The target is the thiamine biosynthesis protein ThiS, from Gammaproteobacteria.

Target sequence: MQLIVNDEALELDKPMSVAEFIQWFKQEGNFAIAVNMEFVPRSLYGETLLREGDRVEIVLPMQGG

Starting antibody Fv, with heavy (HC) and light (LC) chains each numbered sequentially: VH: QVQLVQSGAEVKKPGSSVKVSCKASGGTFSNSAVSWVRQAPGQGLEWMGWILPDFDIPNYAQKFQGRVIITADESSNTAYMELNSLKSEDTAVYYCAKRPYSYSPNRRGSDSEYKVIWGQGTMVTVSS VL: DIVLTQTPLSLPVSLGDQASISCRSSQSLESSNGNTMAHWYLQKPGQSPKLLIYKVSNRASGVPDRFSGSGSGTDFTLKISRVEAEDLGVYFCSQSKTVLYETFGAGTKLELK

A model of the two together, with the target as the first chain:
Amino acid sequence: MQLIVNDEALELDKPMSVAEFIQWFKQEGNFAIAVNMEFVPRSLYGETLLREGDRVEIVLPMQGG
Amino acid sequence: QVQLVQSGAEVKKPGSSVKVSCKASGGTFSNSAVSWVRQAPGQGLEWMGWILPDFDIPNYAQKFQGRVIITADESSNTAYMELNSLKSEDTAVYYCAKRPYSYSPNRRGSDSEYKVIWGQGTMVTVSS
Amino acid sequence: DIVLTQTPLSLPVSLGDQASISCRSSQSLESSNGNTMAHWYLQKPGQSPKLLIYKVSNRASGVPDRFSGSGSGTDFTLKISRVEAEDLGVYFCSQSKTVLYETFGAGTKLELK
């Protein structure tokens, strides 16, 4: 199964939820996840399934100033 | 019935800073993004940036990167935009706008979920 | 950056006229969620903008059916079948193709002849 994560293709060895993807990808720190332009509430990470060709955006804090 | 109430008009000198507040009344910022957009007199709308209050994650338009700070306080349902190093060109009405997340389990957005609510605007005048 | 070009910039009308406003995008506005992310706002004098049409053709709540939106790809049109006095103001097209990043056309002022 292939995703597009922050504009780069990424191959998964099995279907995953957003929660499983975060663990598999080892994403740490403060972030938000958008799937196909829609931010996923953190409470829905476990029930949100990723599909072939999904565009995932990992959004990190931007420093202002 | 959610309303966004912004802080009052300000007159500023060049080189100073302004911080505009935007409070949600009759609702919250939970599961919503807050955008900041400005409009110079007689001009169009210019997007400045946004924050995801639930995540405490801001993002900024490239033009404003380094001069703008967007924050939110969930306990008071208030978002803030601070613009530093003011110039006369920054004279504008500053708007906040709230957009709830349009999440759907089938990942196709629902028409009923694209709902944008604007604050009344805050006039900031930068005069020498 | 995605540039939106509105035409005309000023549209003088008489009440009861049909009005048509065009918006062209420098890129396709189809988003990865399968929607075309083109929207229309009306800003009446002294007021904040208000959403009229979202995702090309969907009327926002409370918007009369004399307003209609159409288009695809890079070309979008807002039509008003019979202009009323309350419709006067500045119309902005906008796009939100990338997450939470929105840009606006320059606006079209709908005004009485």
């Amino acid at each position: 199964m292939q995703l597009i994560v922050n504009d780069e293709a990424l191959e998964l060895d099995k279907p995953m939820s957003v929660a499983e993807f975060i663990q598999w990808f080892k994403q740490e720190g403060n972030f938000a996840i958008a799937v196909n332009m829609e931010f996923v509430p953190r409470s829905l990470y476990g029930e949100t399934l990723l599909r072939e060709g999904d565009r995932v955006e990992i959004v990190l804090p931007m420093q202002g100033g | 019935q959610v309303q966004l109430v912004q802080s009052g008009a300000e007159v500023k000198k060049p080189g100073s800073s302004v911080k505009v507040s935007c409070k949600a009344s009759g609702g919250t910022f939970s599961n919503s993004a807050v955008s900041w957009v400005r409009q110079a007199p007689g001009q169009g709308l210019e997007w400045m940036g946004w924050i995801l209050p639930d995540f405490d994650i801001p993002n900024y338009a490239q033009k404003f990167q380094g001069r703008v700070i967007i924050t939110a306080d969930e306990s008071s349902n208030t978002a803030y935009m601070e613009l530093n190093s003011l110039k006369s060109e920054d004279t504008a009405v500053y708007y906040c706008a709230k957009r709830p997340y349009s999440y759907s389990p089938n990942r196709r957005g629902s028409d009923s979920e694209y709902k944008v609510i604007w604050g009344q605007g805050t006039m900031v005048t930068v005069s020498s | 950056d995605i540039v939106l070009t509105q035409t005309p910039l000023s549209l003088p009308v008489s009440l009861g006229d049909q009005a048509s406003i065009s918006c062209r995008s420098s890129q396709s506005l189809e988003s990865s969620n399968g929607n075309t992310m083109a929207h229309w706002y009306l800003q009446k004098p002294g007021q904040s903008p208000k959403l009229l049409i979202y995702k090309v053709s969907n009327r926002a709540s409370g918007v009369p059916d004399r307003f209609s939106g159409s288009g695809s790809g890079t070309d979008f049109t807002l039509k008003i079948s019979r202009v009323e006095a309350e419709d006067l103001g500045v119309y902005f097209c906008s796009q939100s193709k990338t997450v939470l990043y929105e840009t606006f056309g320059a606006g079209t002022k709908l005004e009485l002849k």

Every structure and every gain, loss or tie described here is computed rather than measured.

## Mutant 1

Does HC L52T hurt predicted binding?

Result: Yes, badly. In the starting design, our first baseline, this CDR-H2 leucine rests against target F39. With threonine, no reliable complex is predicted, suggesting that a shorter, more polar side chain covers that ring poorly.

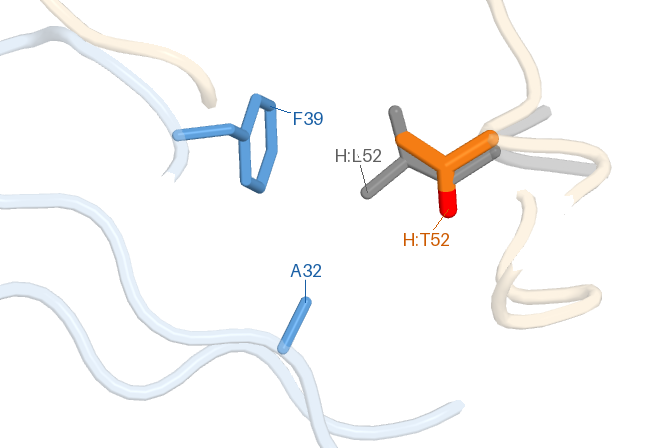
HC L52T near target A32 and F39, with the old side chain gray, the new one orange and target residues blue. Only one of the repeated predictions is pictured each time, with dashes for its possible hydrogen bonds; a bond that most other predictions lack is treated as absent in the text.

## Mutant 2

Can you tell whether HC P58G damages the interface?

Result: No, predicted binding holds. The CDR-H2 proline contacts target P61 and shares a backbone hydrogen bond with M62, whereas glycine only grazes M62. Those contacts appear dispensable, but the baseline keeps proline.

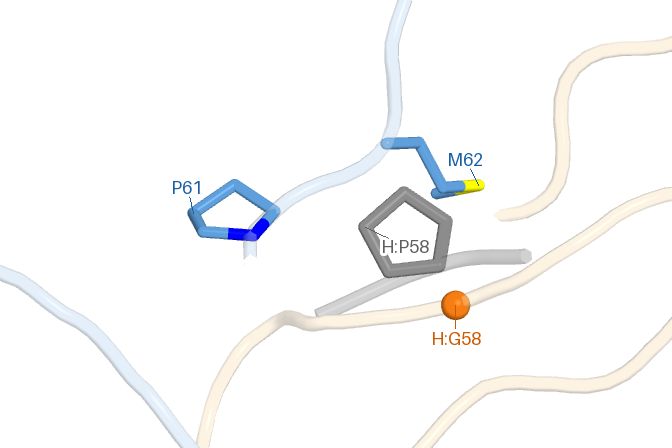
HC P58G beside target P61 and M62.

## Mutant 3

Which direction does predicted binding move with HC I57V, LC S31M and LC S96D?

Result: Sharply downward. HC I57 in CDR-H2 lies against target N30, F31, A32 and P61, while both LC serines skim target M37. The mutant has no dependable pose. Lost nonpolar contact, crowding or a charge beside methionine could each contribute.

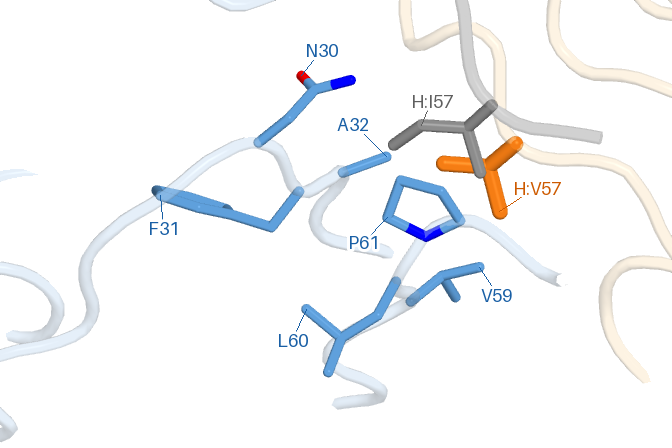
HC I57V, laid onto the earlier pose, among target N30–A32 and V59–P61.

## Mutant 4

Does HC D54E hurt predicted binding?

Result: No, it helps. The CDR-H2 aspartate hardly reaches target R42. Glutamate packs against it, forming a salt bridge and hydrogen bonds, probably because one extra carbon brings the same charge within range. This becomes the baseline.

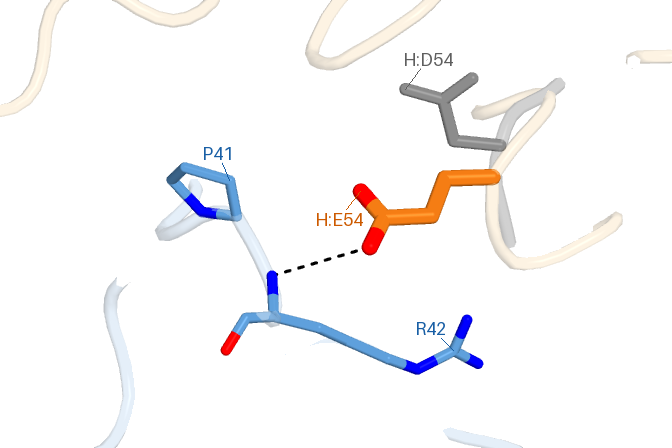
HC D54E beside target P41 and R42.

## Mutant 5

Would you say HC Y101F damages the interface?

Result: No, binding is expected to hold. Either ring at this CDR-H3 position sits against target F39 and P41, so the hydroxyl seems to add little here. The baseline keeps tyrosine.

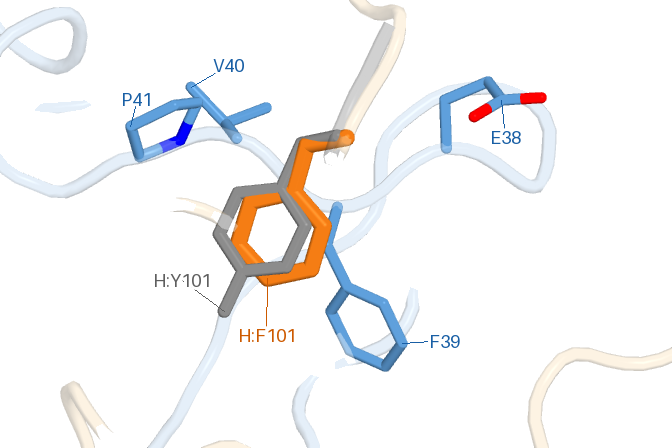
HC Y101F beside target E38–P41.

## Mutant 6

Which way does predicted binding move with HC F55K and P105N?

Result: Steeply downward. HC F55 in CDR-H2 contacts target F31, A32 and R42, and HC P105 in CDR-H3 contacts target E47. No convincing pose survives. Replacing a ring with a positive charge near arginine is a plausible cause, though neither change is tested alone.

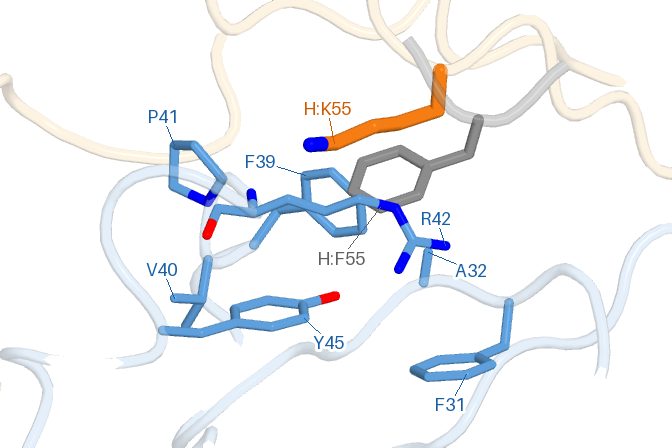
HC F55K with target residues including F31, A32 and R42.

## Mutant 7

Does HC I57S hurt predicted binding?

Result: Yes, severely. The baseline's isoleucine spans target N30–A32 and V59–P61, and with serine the complex cannot be placed reliably. A small polar side chain probably leaves this largely nonpolar patch unfilled.

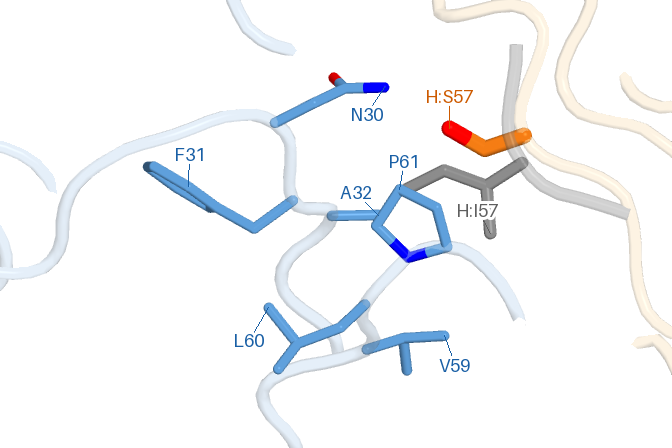
HC I57S, laid onto the earlier pose, among target N30–A32 and V59–P61.

## Mutant 8

Can you judge whether HC F55A and I57M damage the interface?

Result: Yes, predicted binding suffers greatly. Both original residues touch target F31 and A32, and the mutant yields no trustworthy pose. Alanine and methionine are still nonpolar, so size and shape seem to matter at one or both positions.

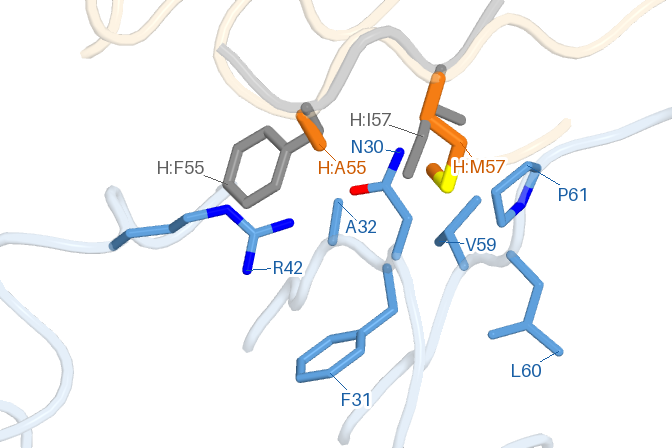
HC F55A and I57M near target N30–A32, R42 and V59–P61.

## Mutant 9

Which direction does predicted binding move with HC S102G and Y103G?

Result: Upward. In CDR-H3, position 102 keeps its backbone hydrogen bond to target E38, while position 103 gives up packing against target E38, V40 and T48. The contacts do not explain the gain, though glycines may let the loop relax. Both changes join the baseline.

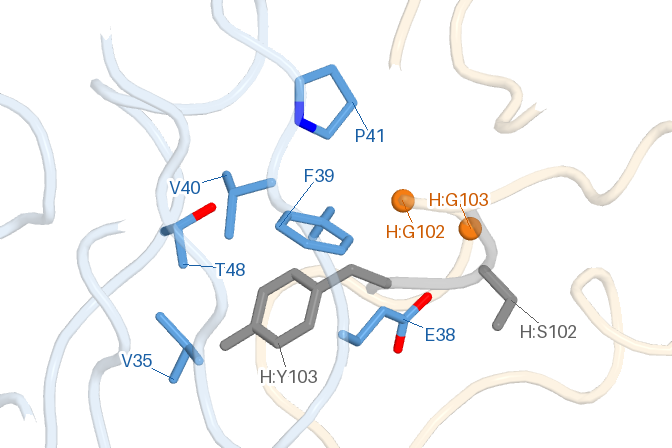
HC S102G and Y103G near target E38, V40 and T48.

## Mutant 10

Do HC N31T and Y101S hurt predicted binding?

Result: Yes, they do. Position 31 in CDR-H1 still touches target P41, but serine at 101 loses hold of target F39 and P41, and HC G102 loses its bond to target E38. The missing ring is the likelier cause. A new salt bridge from HC R108 to target D54 does not compensate.

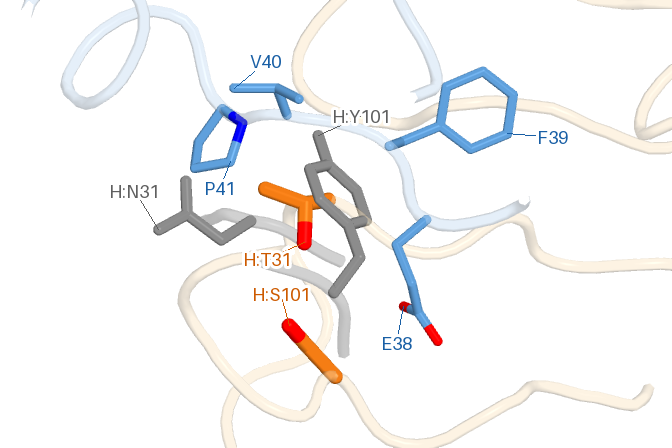
HC N31T and Y101S around target E38–P41.

## Mutant 11

Would you expect HC Y101L and P105E to damage the interface?

Result: Yes, modelled binding suffers. Leucine still meets target F39 and P41, but glutamate loses proline's faint contact with target L44 and T48, and the HC G102 bond again disappears. Leucine may be an imperfect substitute for a flat ring, or losing proline may unsettle the loop.

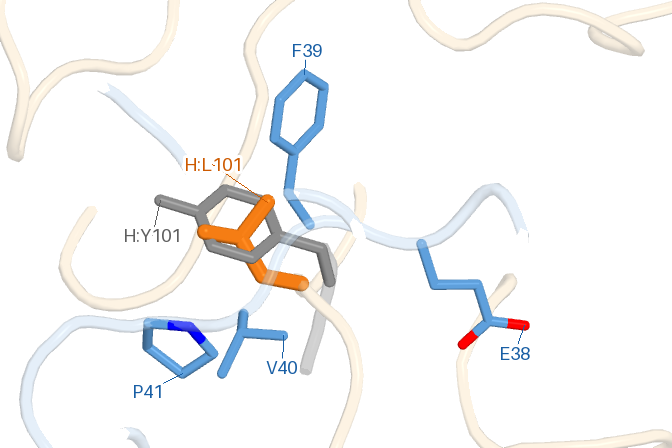
HC Y101L beside target E38–P41.

## Mutant 12

Where does predicted binding go with HC S104D, N106D and S112Y?

Result: Upward. Neither new CDR-H3 aspartate holds a lasting target contact, position 106 loses hydrogen bonds to target L49 and R51, and the tyrosine only brushes target E38. The benefit may be indirect: HC Y101 now reaches target V40, and LC N33 and N35 hydrogen-bond to target N36. All three changes enter the baseline.

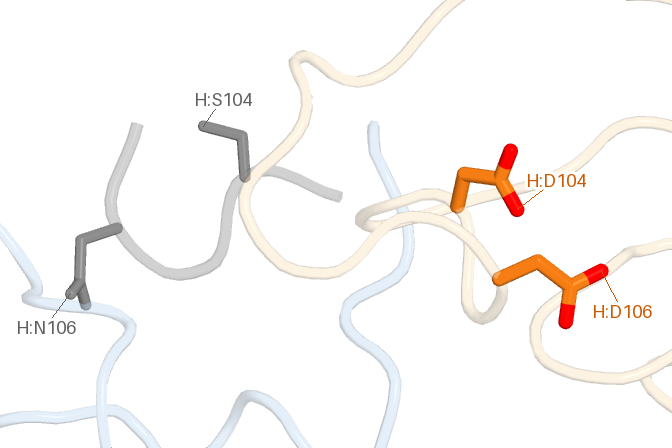
HC S104D and N106D, with the old binder laid onto the new pose and no target residue close enough to draw.

## Mutant 13

Do HC Y101F, HC G103A and LC L100F hurt predicted binding?

Result: Yes, greatly. HC position 101 loses target V40, position 103 still skims target L44, and LC position 100 in CDR-L3 shifts from target V59 to F39. Both LC hydrogen bonds to target N36 vanish. Since HC Y101F is neutral on an earlier baseline, added bulk at the other two positions is suspect, but unproven.

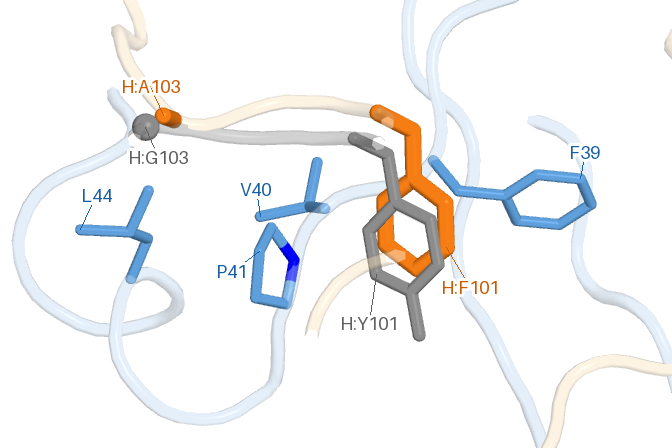
HC Y101F and G103A near target F39–P41 and L44.

## Mutant 14

Can you tell whether HC G102D, LC S32W and LC M37F damage the interface?

Result: Yes, binding is predicted to weaken. HC D102 gains a backbone bond to target E38, and the CDR-L1 tryptophan leans on target N36 and R55. However, LC position 37 loses target M37, LC N33 loses target N36, and HC Y101 loses target V40. The new contacts may displace more useful ones.

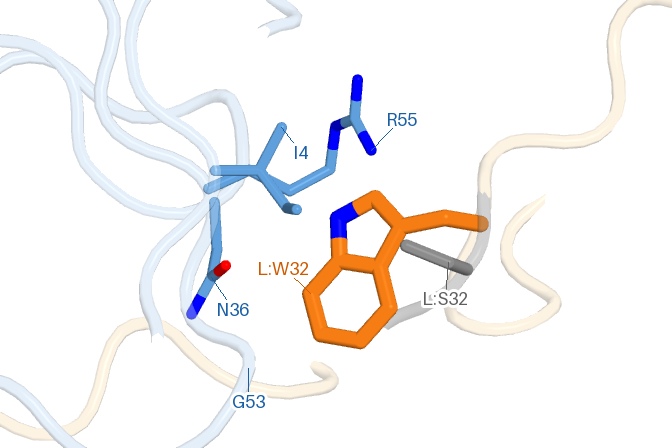
LC S32W near target I4, N36, G53 and R55.

## Mutant 15

Which direction does predicted binding move with LC M37Y and S96N?

Result: Upward. The CDR-L1 tyrosine keeps contact with target M37 and hydrogen-bonds to the backbone of target N36, as LC N35 lets go of it. In CDR-L3, asparagine reaches target M37 where serine made no lasting contact. Tyrosine's hydroxyl may supply what phenylalanine lacks in mutant 14, although neither change is isolated. Both join the baseline.

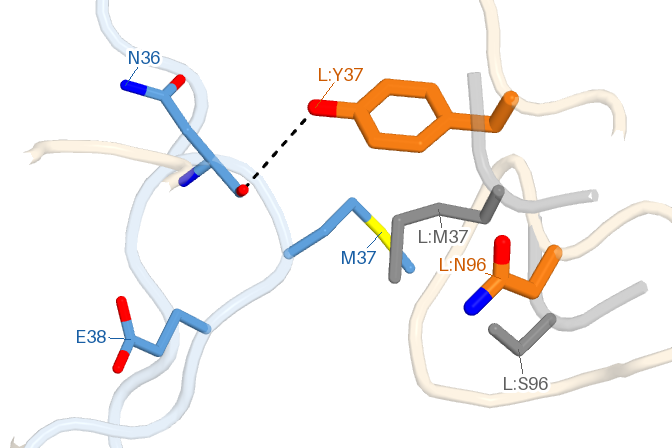
LC M37Y and S96N beside target N36, M37 and E38.

## The best design

Mutant 15 is the best overall, with far better predicted binding than the start. It carries HC D54E, S102G, Y103G, S104D, N106D and S112Y, plus LC M37Y and S96N.

Final sequence: VH: QVQLVQSGAEVKKPGSSVKVSCKASGGTFSNSAVSWVRQAPGQGLEWMGWILPEFDIPNYAQKFQGRVIITADESSNTAYMELNSLKSEDTAVYYCAKRPYGGDPDRRGSDYEYKVIWGQGTMVTVSS VL: DIVLTQTPLSLPVSLGDQASISCRSSQSLESSNGNTYAHWYLQKPGQSPKLLIYKVSNRASGVPDRFSGSGSGTDFTLKISRVEAEDLGVYFCSQNKTVLYETFGAGTKLELK

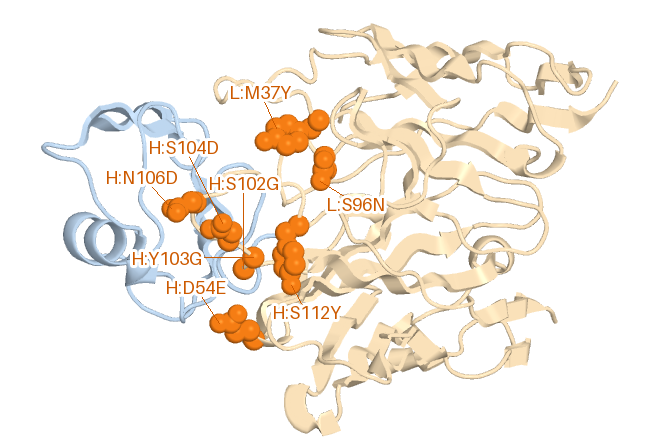
The final complex, with the target pale blue, the binder pale orange and side chains that differ from the start as orange spheres.

## What this target wants

The predictions favor well-fitted nonpolar side chains in CDR-H2: HC L52 against target F39, and HC F55 and I57 over target F31 and A32. Beside them, HC position 54 does better with glutamate, long enough to engage target R42.

In CDR-H3, they favor an aromatic ring at HC 101 against target F39 and P41. Glycines at HC 102 and 103, and the trio of HC D104, D106 and Y112, help as groups, perhaps through loop shape. LC Y37 and N96 together suit target N36 and M37, combining hydrogen bonding with packing.

The predictions argue against small polar residues at HC 52 or 57, and against combinations that remove the ring at HC 55 or 101 or put phenylalanine at LC 37 or 100. An added contact alone is a poor guide, so check what the rest of the interface gives up for it.